An exposed patch of β-strands and loops poses a mixed chemical problem. Its backbone and polar side chains need partners to replace the water they lose, while the nonpolar groups between them need a close-fitting cover. The target here, a TOBE domain-containing protein from Alphaproteobacteria, presented such a surface to an antibody Fv. All structures and binding effects were judged from computed models of the complex, and none was measured.

Target sequence: MNRFVADFVGETNFLPVEVLAAHPGQATVRTPFGQVMRVPAPAGIVTGQATLSVRPEKVNLGDQAPVGAFQATVVNKNYMGGYTHYLLSAHGVELRGSRRNASRDGDAIQVGSTVPAGFSEISARVLAA

Starting Fv: VH: EVQLVESGGGLIQPGGSLRLSCAASGLTFSLYGMSWVRQAPGKGLEWVSVIFFRGITNYADSVKGRFTISRDNSKNTLYLQMNSLRAEDTAVYYCARGGNTADSWGQGTLVTVSS VL: DIQMTQSPSSLSASVGDRVTITCQASQDYNLLVNWYQQKPGKAPKLLIYDTRRLQTGVPSRFSGSGSGTDFTFTISSLQPEDIATYYCQQYYNLRSTFGQGTRLEIK

Backbone model:
Amino acid sequence: MNRFVADFVGETNFLPVEVLAAHPGQATVRTPFGQVMRVPAPAGIVTGQATLSVRPEKVNLGDQAPVGAFQATVVNKNYMGGYTHYLLSAHGVELRGSRRNASRDGDAIQVGSTVPAGFSEISARVLAA
Amino acid sequence: EVQLVESGGGLIQPGGSLRLSCAASGLTFSLYGMSWVRQAPGKGLEWVSVIFFRGITNYADSVKGRFTISRDNSKNTLYLQMNSLRAEDTAVYYCARGGNTADSWGQGTLVTVSS
Amino acid sequence: DIQMTQSPSSLSASVGDRVTITCQASQDYNLLVNWYQQKPGKAPKLLIYDTRRLQTGVPSRFSGSGSGTDFTFTISSLQPEDIATYYCQQYYNLRSTFGQGTRLEIK
């Protein structure tokens, strides 16, 4: 098992975000990708720079991307049987995502191409400072 | 605020080598891809190289085999090792944050390759 | 590599005018295009990314559009501070190219 594959399974994505507003148990944030999202957040979060956490398996791309997707360039991919894991770049920020493999294995997503990618508000959270 | 400060430019003879550095502050450096973009005097922008946070790189054909991009995330520093320099490499070299979209830029460092 | 051809090379316009700059890609790979402004003696500044998205902090008079091989950058009402050179950029296959630039001046 190469180190990239092991790291992918064991780690979360950290995304730089701007907190626009704080709410009970949540925050409204702007992502580097131009999205405005309302996500879980710790008590006492304030406006300004913060870190958003989202696990790679919750970041979907291509035909599996959620509504409100951002555009991401595929930097690398690793076939994992039932899933393909992707290293993505969007607006200068890098993150990992996944896509379930079709039964016919006709994966059209190529390294170097740009595809829609995203994650749901319930799959991400703002981290405490 | 994000700050990118290039250094290491100067006058060098053809065939020589230089190493450029870009010191970054005001960001979590390891979360970003980084790029070098150059601009010859009086000319347009030319993409030179990119490095992604997992060390995947690419280069413009004009510099491939001669230039090496690298980074040290513990020092928040991006590097460009330039070997076998030619007169056409004369340019201001900009460090930029982002692999595919350069959303922050340094002020550049001038490299002049001349006899 | 994909070549990006900007038009025009230069233009002059009056304050309040609508200004349009175009980029044409040599190949259609479903590209996304960024637009940068560079004022004399300064580093470039990102204005538009992913063809039509406005960068945070950039005035809404700037916009981008296009698809396929044809991309357009527009200033809806030219202001004196918009004197600059403008560059398009495409990114494909982990490589990038810029257009040759468009120099914009005020009459």

The prefixes H: and L: mark the antibody's heavy and light chains, and unprefixed residues belong to the target. Numbering is sequential along each chain. Each mutant was compared with its parent sequence, the best design up to that point.

## Mutant 1: H:Arg54Ser and H:Gly99Phe

H:Arg54, in CDR-H2, lay near the like charge of Arg96, while H:Gly99, in CDR-H3, only grazed Gly92. The models suggested that the mutant with serine and phenylalanine at these positions might well bind more tightly than the starting Fv, and it became the parent sequence.

H:Ser54 brushed Leu87 and Glu94, and H:Phe99 still only grazed Gly92. Elsewhere, H:Asn100 gained packing against Ser89 and L:Leu32 lost it against Thr114. Relief of charge repulsion was a plausible cause, although neither mutation was tested separately.

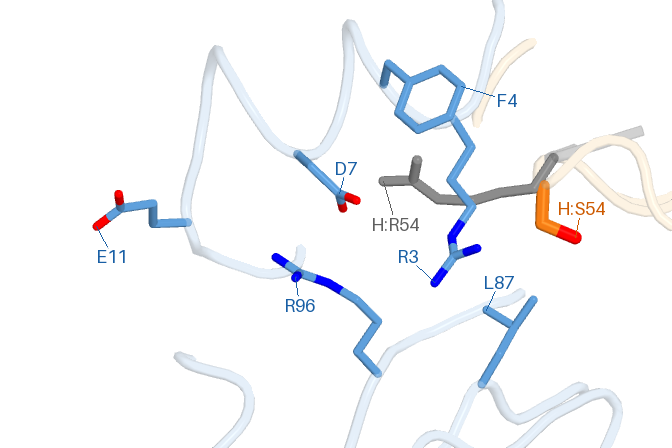
H:Arg54Ser is shown with the old side chain in gray, the new one in orange, and target residues including Leu87 and Arg96 in blue. The close-ups each come from a single predicted structure, whose polar contacts are dashed; the text counts only contacts that most of the models share.

## Mutant 2: H:Ser54Asp

The new serine, in light contact with Leu87 and Glu94, was exchanged for aspartate. This seemed to leave predicted affinity about where it was, and serine stayed. H:Asp54 packed against Leu87 but brought a negative charge close to Glu94, so the two effects may have cancelled.

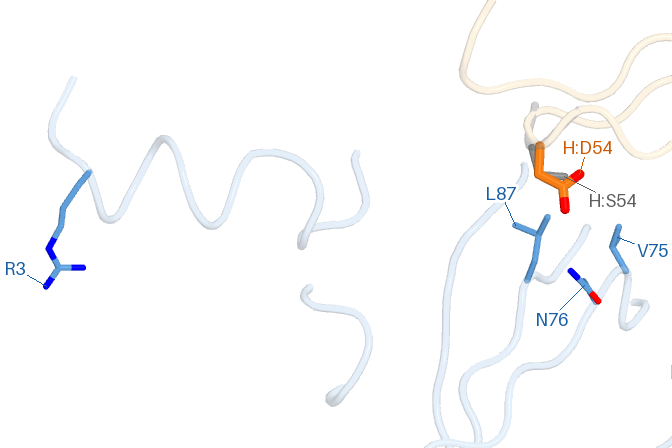
H:Ser54Asp is shown with Arg3, Val75, Asn76 and Leu87.

## Mutant 3: H:Thr101Glu and L:Leu32Ser

H:Thr101 in CDR-H3 rested against His91, and L:Leu32 in CDR-L1 against Gln71. In the model, the two mutations appeared to leave the Fv worse at binding, and they were dropped. The glutamate kept the packing and added a hydrogen bond to His91, but the serine had no lasting contact. Lost cover over Gln71, or the cost of desolvating a carboxylate, may have outweighed the new bond.

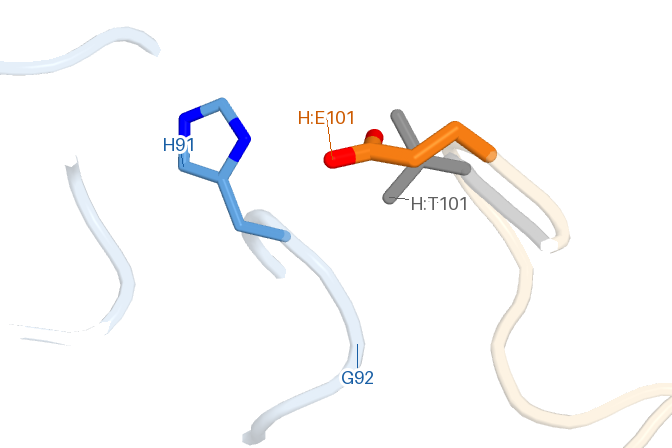
H:Thr101Glu is shown beside His91 and Gly92.

## Mutant 4: L:Leu94Tyr

L:Leu94, in CDR-L3, lay against Val75 and Gly112. Taken alone, its change to tyrosine was predicted to give far weaker binding than the parent sequence, and was set aside. The complex could not be modelled with confidence, so poor accommodation of the long phenolic side chain remained a conjecture.

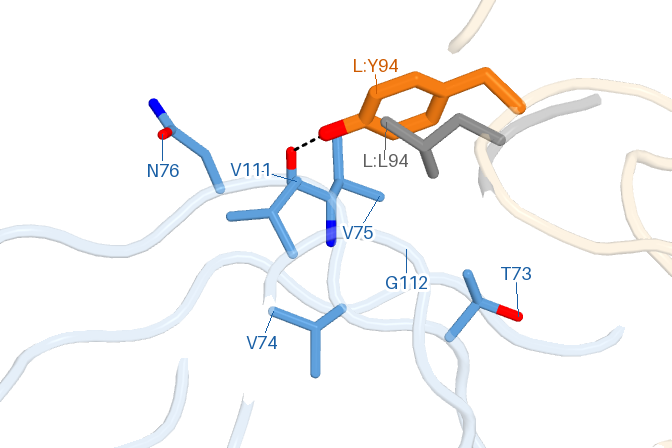
L:Leu94Tyr is shown near Val74, Val75, Val111 and Gly112.

## Mutant 5: H:Thr101Gly and H:Ala102Leu

Of these CDR-H3 neighbours, H:Thr101 packed against His91 and H:Ala102 had no regular partner on the target. Replacing both seemed to leave computed affinity much as before, and the parent sequence stood. The glycine merely skimmed His91 and Gly92, and the leucine found no steady contact. The threonine side chain thus probably contributed little.

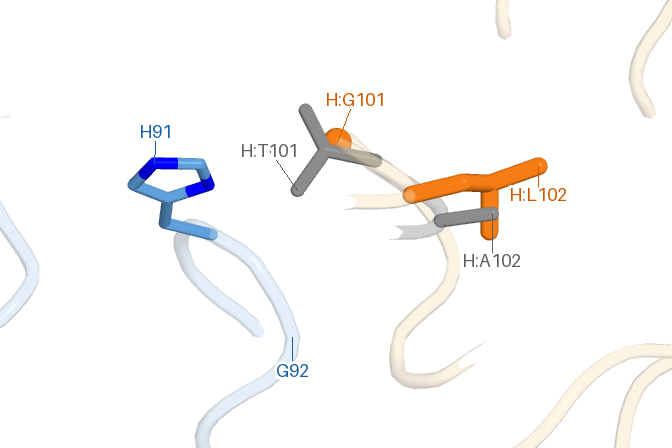
H:Thr101Gly and H:Ala102Leu are shown with His91 and Gly92.

## Mutant 6: H:Phe52His

The ring of H:Phe52, in CDR-H2, spanned Val75, Ser89 and Glu94. In the model, histidine appeared to leave the Fv much worse at binding, and phenylalanine was retained. No reliable binding geometry emerged. A smaller, more polar ring may have been a poor cover for Val75 and the methylene groups of Glu94.

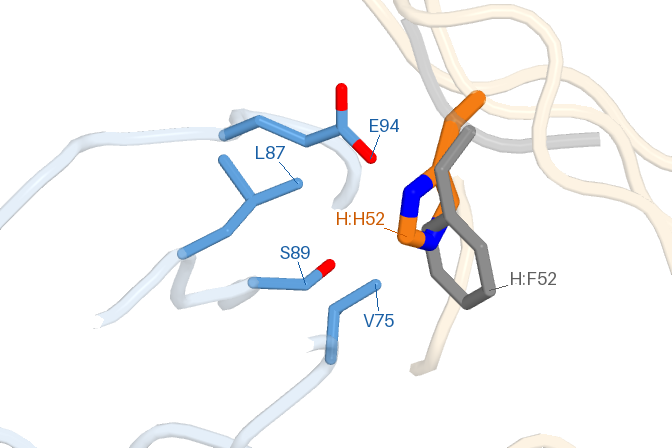
H:Phe52His is shown with Val75, Leu87, Ser89 and Glu94.

## Mutant 7: H:Tyr32Lys and L:Arg53Pro

H:Tyr32 in CDR-H1 packed against Pro16 and Val93, whereas L:Arg53 in CDR-L2 scarcely reached Phe33 and Gly34. By prediction, this mutant might well bind far less tightly than the parent sequence, and it was discarded.

The lysine lay against Gly92 and Val93, leaving Pro16, and the proline made no persistent contact. Either a charge in place of an aromatic ring or proline's constraint on the backbone could have been responsible.

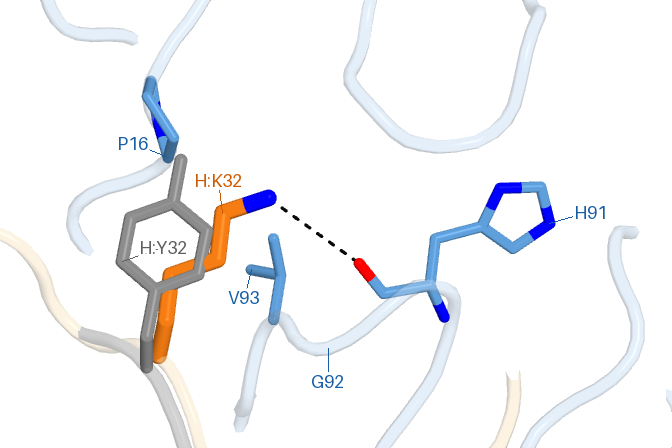
H:Tyr32Lys is shown with Pro16, His91, Gly92 and Val93.

## Mutant 8: H:Phe53Ile

H:Phe53, in CDR-H2, packed against Glu94 and hydrogen-bonded to it through the antibody backbone. Isoleucine seemed to leave predicted affinity essentially unchanged and was not adopted. Both contacts survived, and L:Asp50 gained packing against Gln71. An aromatic ring was apparently unnecessary where another nonpolar residue could offer the same backbone bond.

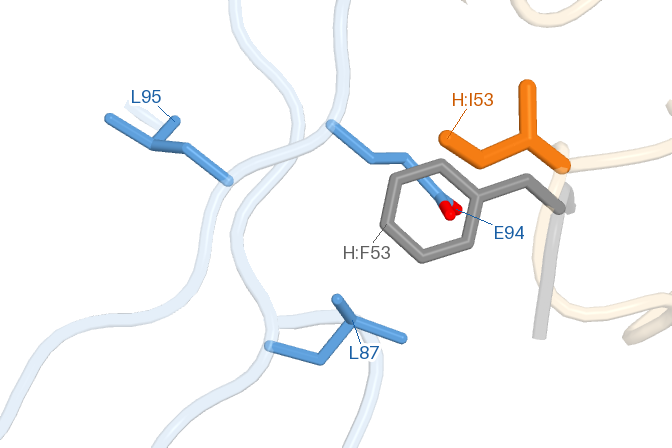
H:Phe53Ile is shown beside Leu87, Glu94 and Leu95.

## Mutant 9: L:Leu94Gln

Glutamine replaced the leucine that covered Val75 and Gly112. The modelled Fv appeared far worse at binding, so leucine stayed. L:Gln94 packed against Val75 and hydrogen-bonded to its backbone, and the light chain gained other contacts. However, H:Ile56 lost its packing against Val75 and Asn76, as did H:Phe52 against Ser89. The polar contact seemingly came at the expense of the heavy chain's fit.

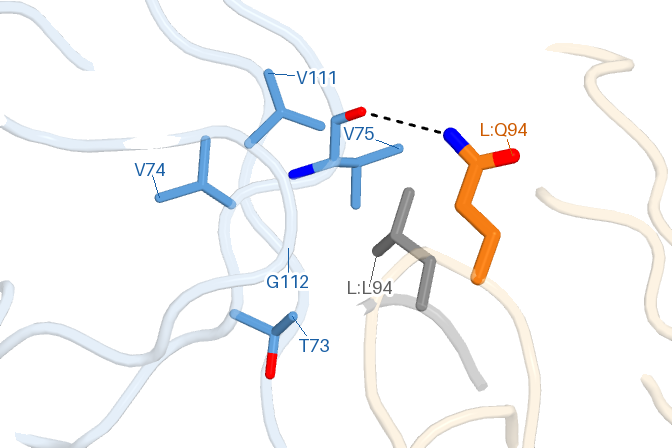
L:Leu94Gln is shown with Thr73, Val75 and Gly112.

## Mutant 10: H:Asn100Trp and L:Tyr49Gln

H:Asn100 in CDR-H3 hydrogen-bonded to Thr73 and to both the side chain and backbone of Ser89. The framework residue L:Tyr49 packed against His91. The double mutant was expected to bind far less tightly than the parent sequence and was rejected. Its placement on the target was uncertain. Tryptophan probably could not reproduce the small amide's bonding network, though losing the tyrosine ring may also have mattered.

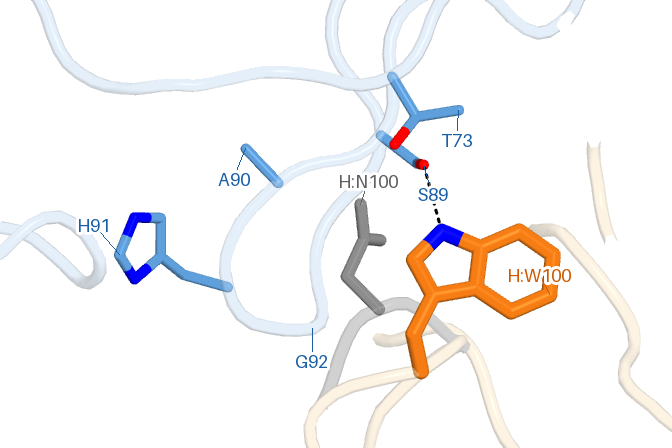
H:Asn100Trp is shown with Thr73, Ser89 and His91.

## Mutant 11: H:Gly98His and L:Leu94Pro

H:Gly98 in CDR-H3 made glancing contact with Gly92, and L:Leu94 sat against Val75 and Gly112. Together the mutations seemed to leave predicted affinity much lower, and neither was kept. With no dependable model of the complex, contacts could not explain the result. Histidine may have crowded CDR-H3, or proline may have distorted CDR-L3.

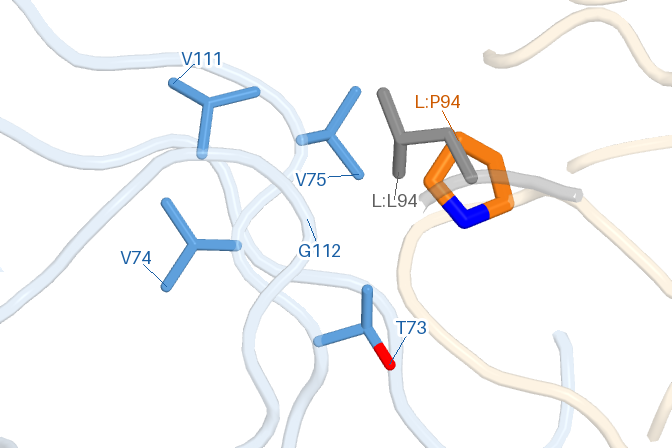
L:Leu94Pro is laid onto the pose of the parent sequence, near Val75, Val111 and Gly112.

## Mutant 12: H:Leu31Tyr and L:Leu94Tyr

H:Leu31, in CDR-H1, packed against Phe14 and Pro16 and shared a backbone-to-backbone hydrogen bond with Glu94, while L:Leu94 covered Val75 and Gly112. In the model, the two tyrosines appeared to leave the Fv far worse at binding, and both were dropped. No trustworthy arrangement was found. Since L:Leu94Tyr had done the same alone, the result said little about H:Tyr31.

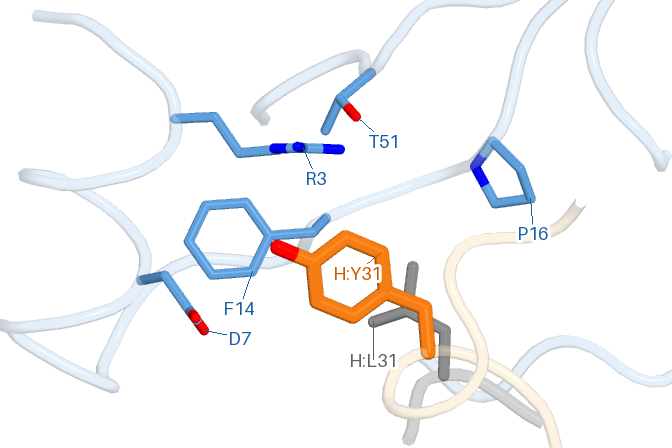
H:Leu31Tyr is shown with Arg3, Phe14 and Pro16.

## Mutant 13: H:Leu31Phe

The same heavy-chain leucine, lying against Phe14 and Pro16, was changed to phenylalanine. Taken alone, the prediction suggested, this mutation might well give tighter binding, and the mutant became the parent sequence.

H:Phe31 kept both contacts and the backbone bond to Glu94, and also reached Arg3 and Leu15. The broader ring probably covered this largely nonpolar patch well enough to offset the packing lost between H:Tyr32 and Pro16 and between H:Phe53 and Glu94.

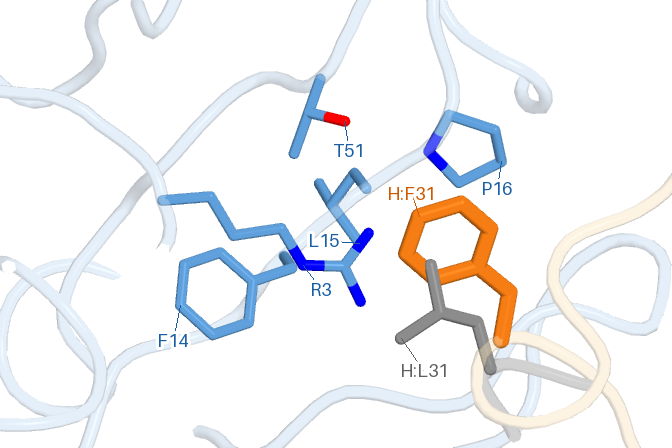
H:Leu31Phe is shown with Arg3, Phe14, Leu15 and Pro16.

## Mutant 14: L:Tyr91Asn

L:Tyr91, in CDR-L3, lightly touched Thr73 and Thr114. Asparagine seemed to leave computed affinity about level and was not carried forward. It brushed only Thr73. Among other shifts, H:Asn100 traded its hydrogen bond to Thr73 for one to the Gly92 backbone, so gains and losses may have balanced.

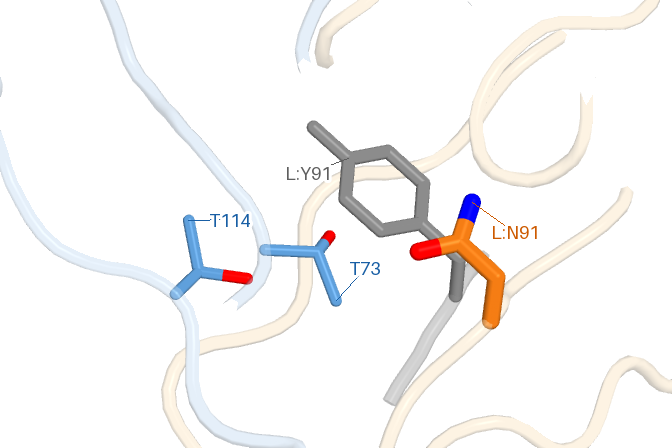
L:Tyr91Asn is shown beside Thr73 and Thr114.

## Mutant 15: H:Phe52Tyr and H:Thr101Asp

H:Phe52 lay across Val75, Ser89 and Glu94, and H:Thr101 against His91. In the model, this pair of mutations appeared to make binding much worse, and the parent sequence stood.

Both new residues kept the old packing, and the aspartate bonded to the His91 backbone. Despite further gains elsewhere, the hydrogen bonds from H:Gly33 to Glu94 and from H:Asn100 to the Ser89 side chain disappeared. Disturbance of these central bonds was a likely cause, but could not be assigned to either mutation.

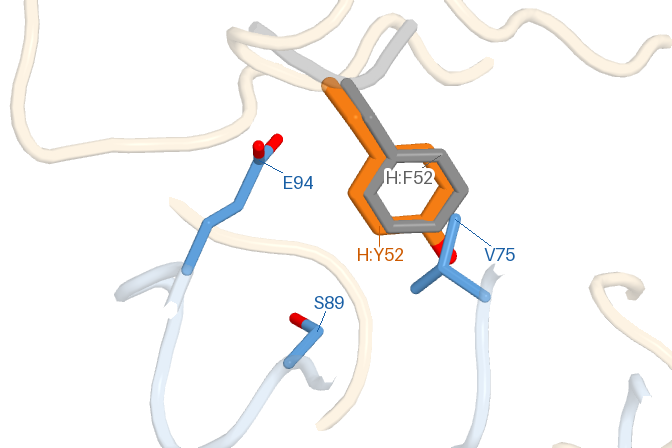
H:Phe52Tyr is shown with Val75, Ser89 and Glu94.

## Mutant 16: H:Asp103Tyr and L:Leu94Phe

H:Asp103 in CDR-H3 packed against His91, and L:Leu94 against Val75 and Gly112. The mutant was predicted to bind far less tightly than the parent sequence and was discarded. The tyrosine added a hydrogen bond to the His91 backbone, and the phenylalanine met Val75 and Val111. H:Ser54 gained a backbone bond to Glu94, but H:Phe31 and H:Gly33 lost theirs, suggesting that one or both larger residues had shifted the Fv.

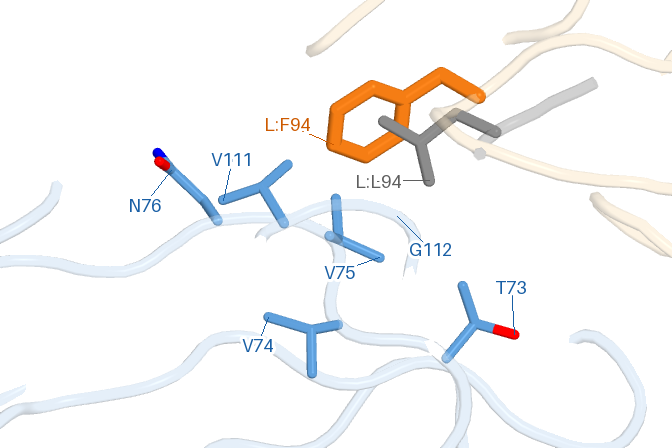
L:Leu94Phe is shown with Val75, Asn76, Val111 and Gly112.

## Mutant 17: L:Leu94Phe

Here the leucine over Val75 and Gly112 became phenylalanine with no accompanying mutation. This seemed to leave predicted affinity far lower, and leucine was retained. The ring touched Val74, Val75, Val111 and Gly112, yet H:Ile56 parted from Val75, H:Phe31 from Leu15, and H:Gly33 lost its bond to Glu94. As with glutamine, a local gain apparently unsettled the heavy chain.

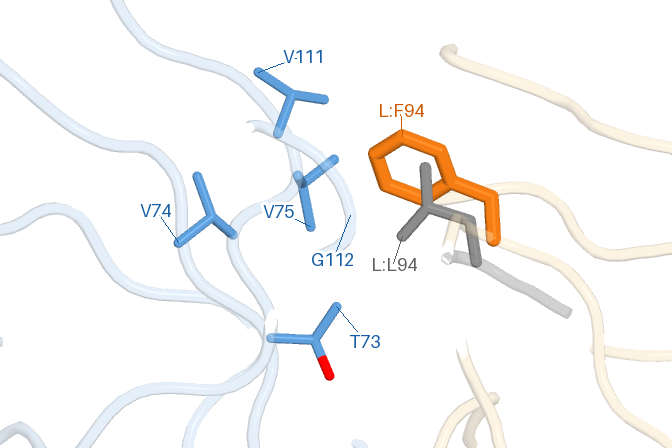
L:Leu94Phe is shown with Val74, Val75, Val111 and Gly112.

## The resulting design

The best design was mutant 13, carrying H:Leu31Phe, H:Arg54Ser and H:Gly99Phe with an unchanged light chain. It was predicted to bind far better than the starting Fv, and its interface was modelled with confidence.

Final Fv: VH: EVQLVESGGGLIQPGGSLRLSCAASGLTFSFYGMSWVRQAPGKGLEWVSVIFFSGITNYADSVKGRFTISRDNSKNTLYLQMNSLRAEDTAVYYCARGFNTADSWGQGTLVTVSS VL: DIQMTQSPSSLSASVGDRVTITCQASQDYNLLVNWYQQKPGKAPKLLIYDTRRLQTGVPSRFSGSGSGTDFTFTISSLQPEDIATYYCQQYYNLRSTFGQGTRLEIK

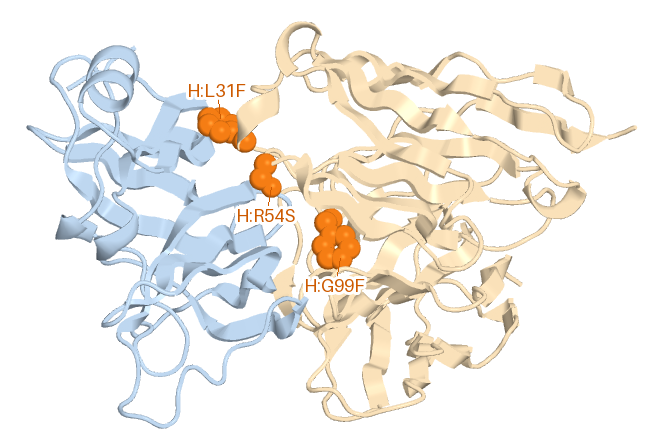
The whole final complex is shown with the target in pale blue, the Fv in pale orange, and side chains that differ from the start as orange spheres.

The predictions favored a binder that combined backbone hydrogen bonds with closely fitted side chains. H:Phe31, H:Gly33 and H:Phe53 supplied the bonds around Gly92 and Glu94, and L:Asn93 paired with Gly112. Phenylalanine was preferred to leucine at H:31, over Phe14 and Pro16, and to histidine at H:52, which covered Val75 together with H:Ile56. At L:94, branched, aliphatic leucine was strongly favored over glutamine and the aromatic rings tried. On the weaker evidence of paired mutations, the models also favored an aromatic residue at H:32, a small amide at H:100 for Thr73 and Ser89, and no positive charge at H:54 near Arg96.

H:53, H:101, H:102 and L:91 tolerated some substitution. The changes to avoid were those that added bulk or polarity around Val75, or that won a local contact while disturbing the heavy chain's hydrogen bonds to Ser89 and Glu94.